# Tuning a nanobody against a putative Se/S carrier protein-like domain

The nanobody covers a surface made of parts of two helices, the loop leading from one of them into a strand, and the target's C-terminal tail. The target is a putative Se/S carrier protein-like domain-containing protein from Bacillota. Nothing here is measured in a lab: the structures are predicted, and each effect is judged from how a computer model rates the interface.

Target sequence: MNLDSYYVATFYSTNYALKCEKILKTKNLNIKLIPVPRQVSSNCGLAARFSPECLSIFLDLCKEGTIEVEGVYSVEKDGKSLTFTELDLT

Starting nanobody: EVQLVESGGGLVQPGGSLRLSCVGSGRDFSDASVGWYRQAPGQEPEFLARIWTGGGKLYADSVKGRFTISRDLAKSTVYLQMDYLKPEDTAVYYCNAVDSFTGDDAWGQGTQVTVSS

This is the structural model for those sequences.
Amino acid sequence: MNLDSYYVATFYSTNYALKCEKILKTKNLNIKLIPVPRQVSSNCGLAARFSPECLSIFLDLCKEGTIEVEGVYSVEKDGKSLTFTELDLT
Amino acid sequence: EVQLVESGGGLVQPGGSLRLSCVGSGRDFSDASVGWYRQAPGQEPEFLARIWTGGGKLYADSVKGRFTISRDLAKSTVYLQMDYLKPEDTAVYYCNAVDSFTGDDAWGQGTQVTVSS
């Protein structure tokens, strides 16, 4: 779980990503902004990376409208490459 | 000041469909995320679906595949299409709007959905 598995959330713009980071830091969640991985978007921008233990709280914030995302991906290491799988939030 | 009005509830037989509407007044929904919740008597409110300001959607597992949220920004309306309805879907359905600038939210008065043979 620890080293080879995490989540990445993408946003409609940098402003959404910065709002997300601020809110999650006030809740003492370990979330990091990273450049958007090319596997999930051709556009430059920011995404949020977080560990699996943060997923349920993250989704609760999405449900209540506190955080807005474009998509959420589980990321797993497959040998030397990363596999991005979009969560079916729909 | 935003006011929300739900409509479209009613009595339907199991397996039937209904479309709920949530109409906002006072401002359009371009700066608000809108969600649907339901509450049956004696139970806690249950989240169903939300459509965010950017158009993304989130569904509860209990309704995924049967319910569809959508919006028409020109009409300041958010819809919940409910298909394959079951008796356990019987509840009062509420919409909730959250303003993206202020974080203030608003709730509608609710619309009753009853699924019974």

Numbering runs sequentially along each chain, with no antibody scheme. Each step makes one replacement in the nanobody's best design so far, called the parent.

## CDR2 and the end of a target helix

Step 1 is Trp52Phe. The tryptophan lies against the target's Cys62, Glu68 and Val69 and hydrogen bonds to the Cys62 backbone. Predicted affinity rises, and Phe52 is carried forward. It keeps Cys62 and Glu68 but gives up Val69 and the hydrogen bond, while the binder's framework Tyr37 gains a bond to the backbone of target Lys63. The smaller ring may let the two surfaces settle together more comfortably.

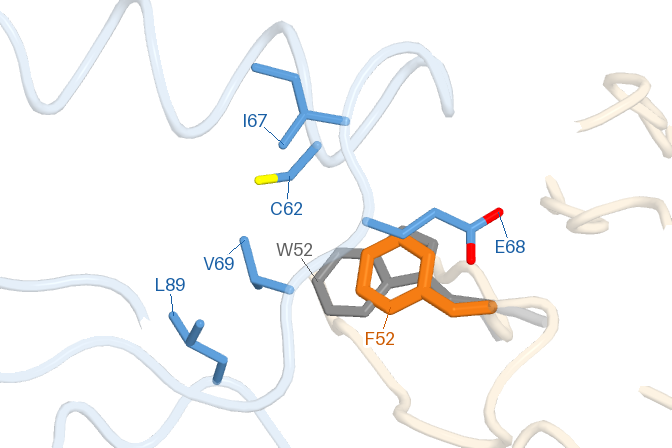
Trp52Phe near target Cys62, Glu68 and Val69, with the old side chain gray, the new one orange and target residues blue. The close-ups each come from a single predicted structure, whose polar contacts are dashed; some don't hold up in repeat predictions, and the text doesn't count them.

Step 2, Arg50Leu, changes a residue that hydrogen bonds to the backbone of target Lys63 and rests on Lys63, Glu64 and Gly65. The replacement is predicted to be very damaging. No reliable binding arrangement emerges, probably because leucine lacks the reach and hydrogen bond donors to engage the end of this helix.

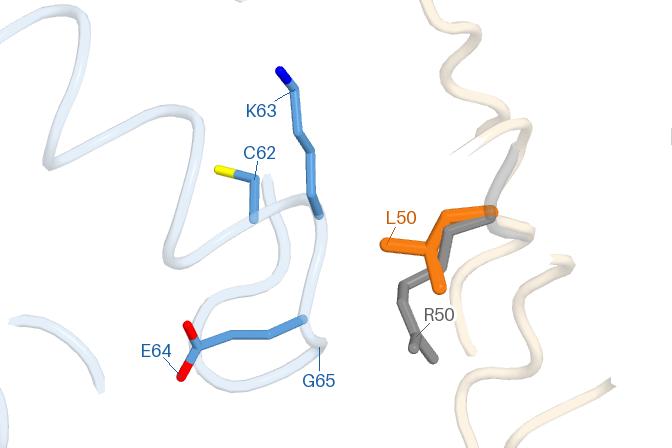
Arg50Leu overlaid on the parent's pose, beside target Lys63, Glu64 and Gly65.

Step 3 is Leu58Pro, at a leucine nestled against the target's Cys62, Lys63 and Leu89. Predicted affinity falls sharply, and the complex cannot be modelled with confidence. Proline likely both shortens the hydrophobic contact and distorts the backbone next to binder Tyr59, which pairs with the target's tail.

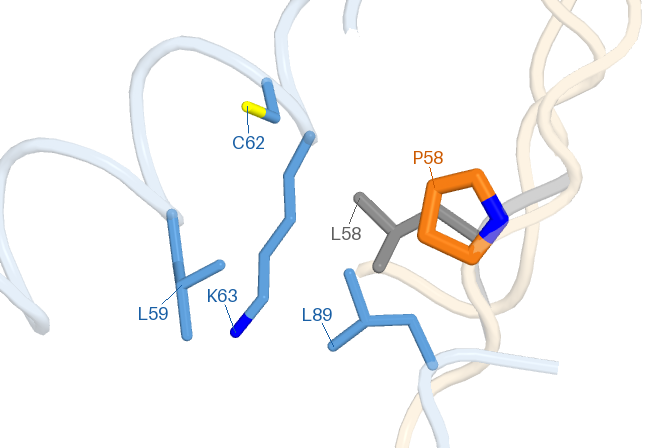
Leu58Pro overlaid on the parent's pose, with target Cys62, Lys63 and Leu89.

In step 4, Leu58Trp puts a much larger side chain against the same target residues. This is computed to be strongly unfavorable. The binder's placement is again uncertain, and the indole may be too bulky for the space between helix and tail.

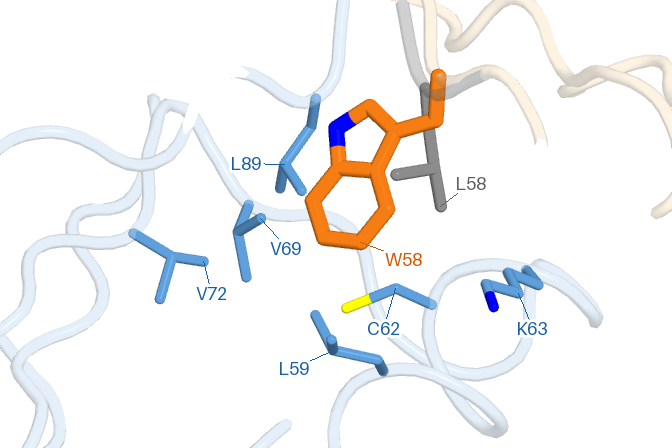
Leu58Trp among target Leu59, Cys62, Lys63 and Leu89.

Step 5, Phe52Pro, removes the ring that sits on target Cys62 and Glu68. Predicted affinity drops steeply. There is no dependable structure to inspect, but proline cannot cover the same area and may also bend CDR2 out of shape.

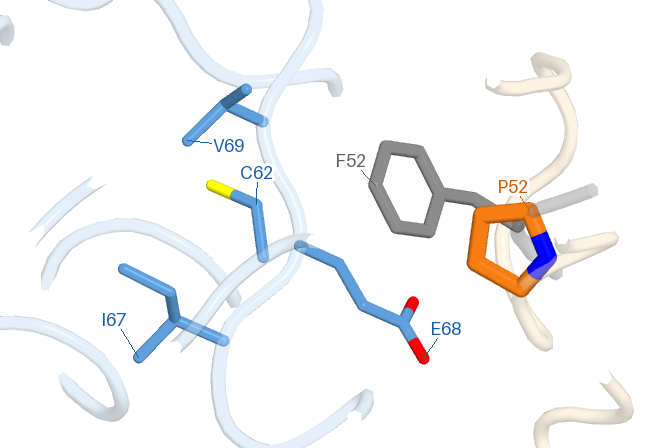
Phe52Pro next to target Cys62, Ile67, Glu68 and Val69.

## Both helices and the adjoining strand

Step 6 is Ser100Trp in CDR3, where the serine contributes a backbone hydrogen bond to target Lys19. The replacement is predicted to be advantageous and joins the parent. Trp100 retains that bond and spreads over the target's Asn15, Tyr16 and Lys19. The likely gain is a broad ring covering a helix face that serine was too small to use.

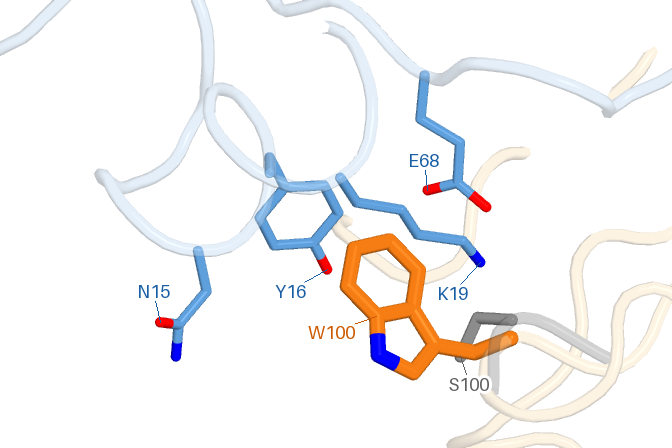
Ser100Trp beside target Asn15, Tyr16 and Lys19.

Step 7, Leu58Asp, introduces a charge where leucine meets target Cys62, Lys63 and Leu89. It is computed to be highly unfavorable, and no convincing complex results. Even with a lysine nearby, stripping water from a carboxylate in this greasy spot is probably too costly.

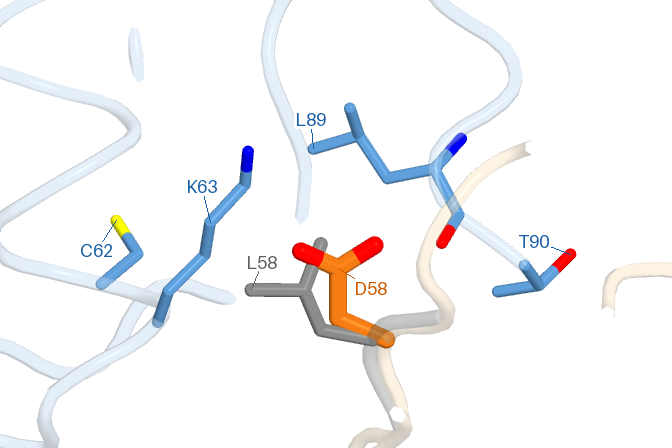
Leu58Asp overlaid on the parent's pose, near target Cys62, Lys63 and Leu89.

Step 8 is Gly54Phe in CDR2. In the parent, this glycine hydrogen bonds through its backbone to target Tyr16. Predicted affinity goes up, so Phe54 stays. The ring contacts the target's Tyr12, Tyr16 and Val69, while the glycine's bond disappears, as does one from the binder's Gly56 backbone to Tyr12. Filling this aromatic, hydrophobic patch seems to be worth more than those bonds.

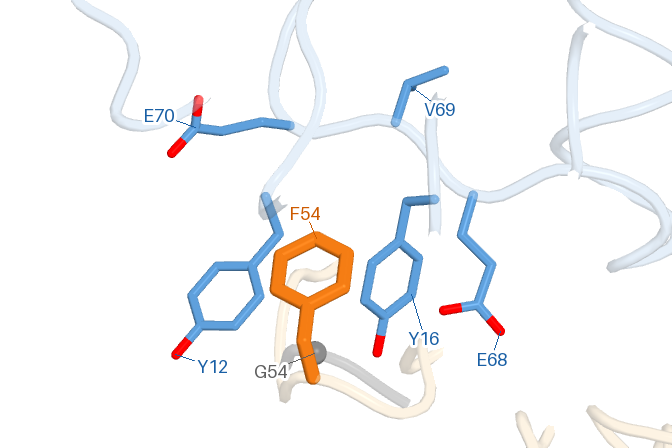
Gly54Phe with target Tyr12, Tyr16 and Val69.

Step 9 makes Thr53Ile next door. The threonine hydrogen bonds to target Tyr16 and Glu68, and also holds Glu68 through its backbone and by direct packing. The change is predicted to be severely damaging, leaving no trustworthy model of the complex. Isoleucine shares threonine's branching but has no hydroxyl, so it probably strands the polar groups that threonine satisfied.

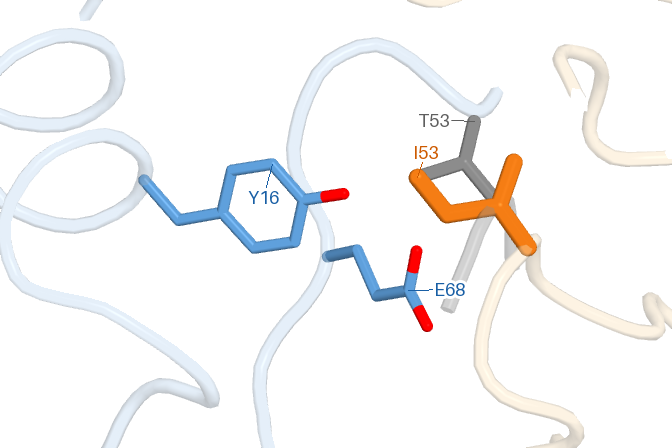
Thr53Ile near target Tyr16 and Glu68.

Step 10, Leu58Ile, swaps in an isomer of the leucine touching target Cys62, Lys63 and Leu89. Predicted affinity is essentially unchanged, and the parent keeps leucine. Of those partners, Ile58 reaches only Leu89, and a salt bridge from binder Lys64 to target Asp88 is also lost. A similarly sized hydrophobic group appears to be enough.

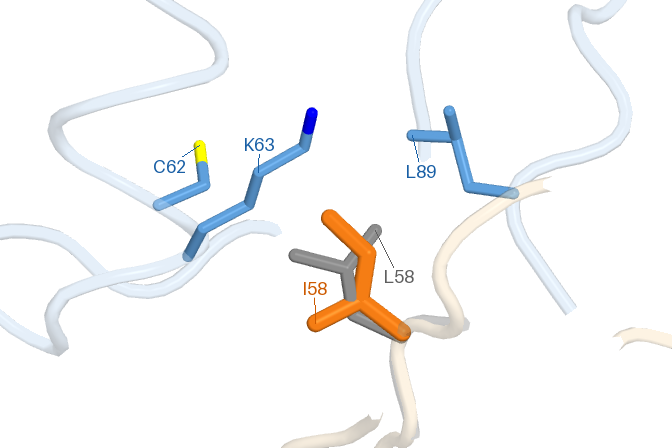
Leu58Ile alongside target Cys62, Lys63 and Leu89.

## The target's Glu64 to Glu68 stretch

Step 11 is Ser33Gln in CDR1, where the serine only grazes target Gly65 and Glu68. Predicted affinity falls a long way. Yet Gln33 packs against both and hydrogen bonds to Glu68 and the Gly65 backbone, and binder Phe54 picks up target Glu70. Meanwhile, binder Arg50 loses target Glu64 and binder Phe52 loses target Cys62. The longer side chain may wedge the core of the interface apart, in which case its new bonds are a poor trade.

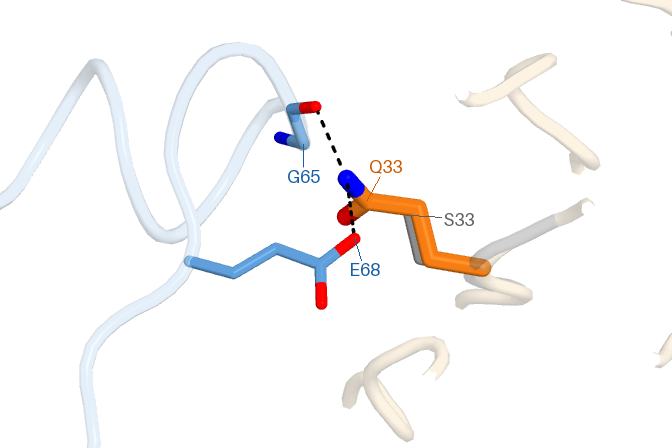
Ser33Gln by target Gly65 and Glu68.

Step 12, Asn96Tyr, enlarges a CDR3 residue that just brushes target Glu64. It is computed to be unfavorable. The tyrosine is no better engaged with Glu64, and the binder's Lys64 loses contact with target Leu89. These contacts do not clearly explain the decline.

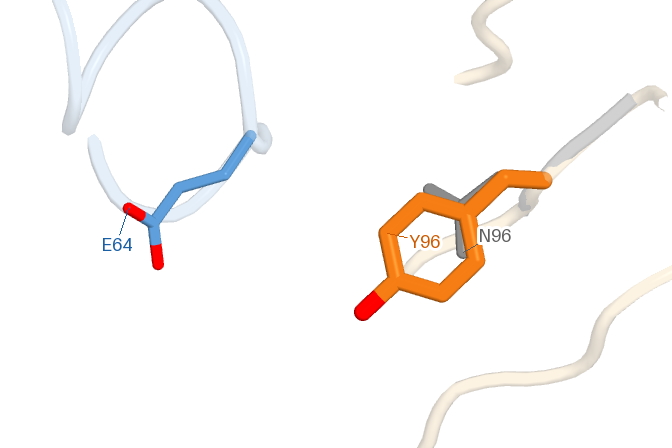
Asn96Tyr and target Glu64.

## CDR2 from the target's tail to its tyrosines

Step 13 is Leu58Phe, again at the contact with target Cys62, Lys63 and Leu89. It is predicted to be tolerated, with no clear gain, so leucine remains. Phe58 keeps these partners and adds the target's Leu59. Set beside the tryptophan result, this suggests room for a single ring but not a fused pair.

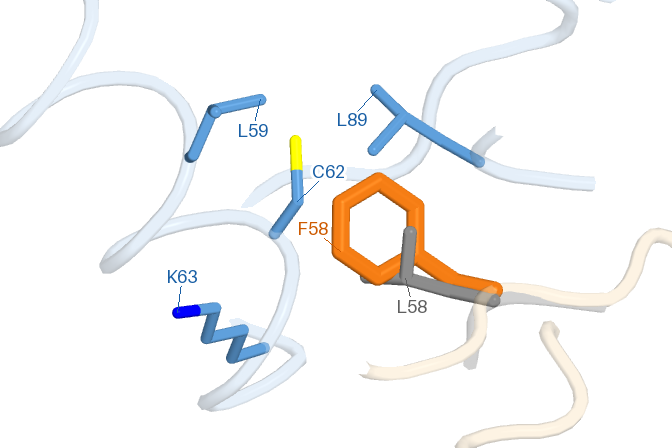
Leu58Phe among target Leu59, Cys62, Lys63 and Leu89.

Step 14, Phe52Val, trades the ring on target Cys62 and Glu68 for a small branched group. Predicted affinity falls heavily. Val52 touches target Tyr12 and Glu68 but misses Cys62. The binder's Phe54 also loses Tyr16 and Val69, and its Leu58 loses Lys63. The ring at 52 therefore seems to position its neighbors as well as make contacts of its own.

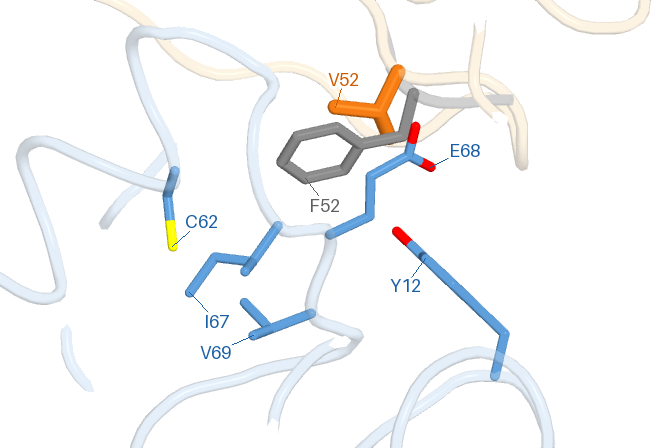
Phe52Val with target Tyr12, Cys62 and Glu68.

Step 15 is Tyr59Phe. This binder tyrosine forms a backbone-to-backbone hydrogen bond with target Leu89 and leans on Thr90. The replacement is computed to be about neutral and is not kept. Both interactions survive, suggesting that the hydroxyl matters little. As in step 10, the salt bridge from binder Lys64 to target Asp88 goes without evident cost.

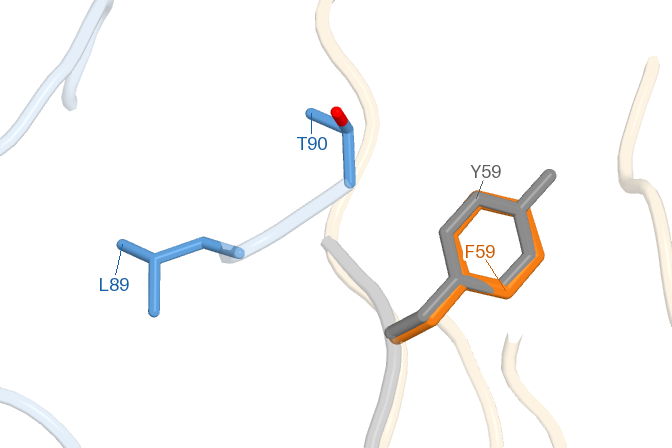
Tyr59Phe beside target Leu89 and Thr90.

Step 16, Phe54Met, puts a flexible chain where the ring meets target Tyr12, Tyr16 and Val69. Predicted affinity declines. Met54 still touches both tyrosines but not Val69. Binder Trp100 loses a contact with target Glu68, and the Asp88 salt bridge is absent too. Methionine probably fills the patch less completely than a flat, rigid ring.

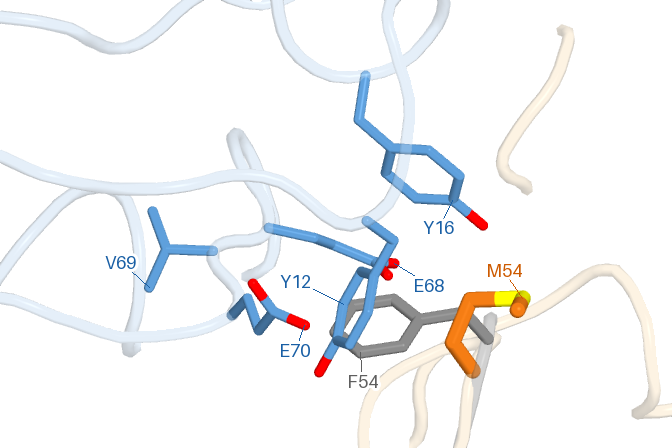
Phe54Met near target Tyr12, Tyr16 and Val69.

Step 17 is Phe54Asp, at that same contact with the target's tyrosines and Val69. The change is predicted to be badly damaging, and the model finds no secure placement. Aspartate likely forfeits the hydrophobic packing while bringing negative charge close to target Glu68 and Glu70.

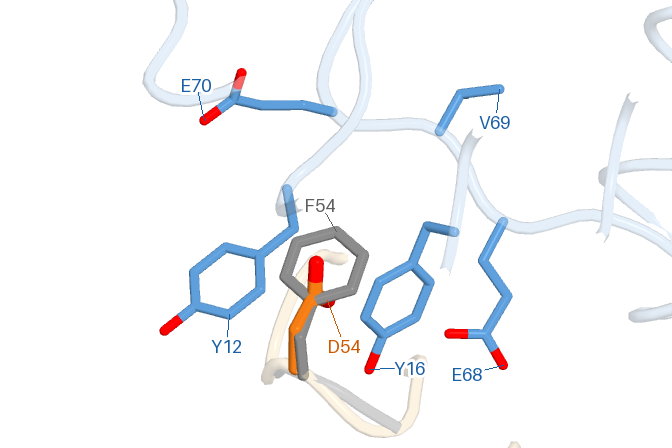
Phe54Asp overlaid on the parent's pose, with target Tyr12, Tyr16, Glu68, Val69 and Glu70.

## What this target wants from a binder

The best design carries Trp52Phe, Ser100Trp and Gly54Phe. Its predicted affinity is far above that of the starting nanobody, and its interface is modelled with confidence.

Final nanobody: EVQLVESGGGLVQPGGSLRLSCVGSGRDFSDASVGWYRQAPGQEPEFLARIFTFGGKLYADSVKGRFTISRDLAKSTVYLQMDYLKPEDTAVYYCNAVDWFTGDDAWGQGTQVTVSS

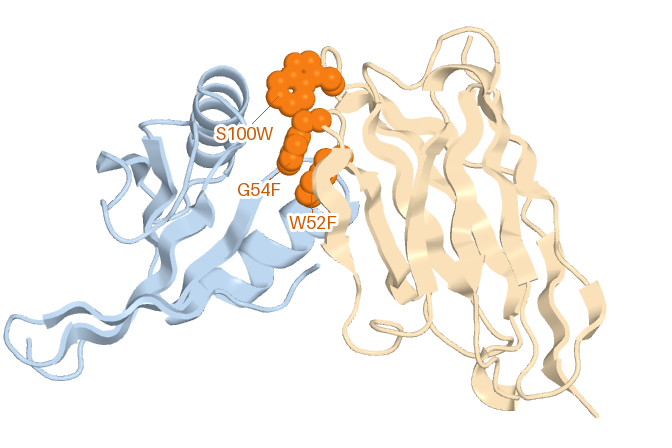
The whole final complex, with the target pale blue, the binder pale orange and side chains that differ from the start as orange spheres.

The predictions favor aromatic side chains around a polar core. On the binder, Phe52 covers target Cys62 and Glu68, Phe54 fills the patch at Tyr12, Tyr16 and Val69, and Trp100 lies along the helix bearing Asn15, Tyr16 and Lys19. The core is binder Arg50, bonded to the target's Lys63 backbone, and binder Thr53, bonded to Tyr16 and Glu68. Binder position 58 suits a medium hydrophobic residue such as leucine, isoleucine or phenylalanine. At 59, either tyrosine or phenylalanine preserves the backbone pairing with the target's tail, while the nearby salt bridge looks dispensable.

The predictions argue against proline at binder positions 52 and 58, valine at 52, tryptophan at 58, and aspartate at 54 or 58, and they prefer phenylalanine to methionine at 54. They also disfavor the aliphatic swaps tried at Arg50 and Thr53, and the larger residues tried at Ser33 and Asn96. Extra contacts appear to pay when they fill open surface and leave the core in place.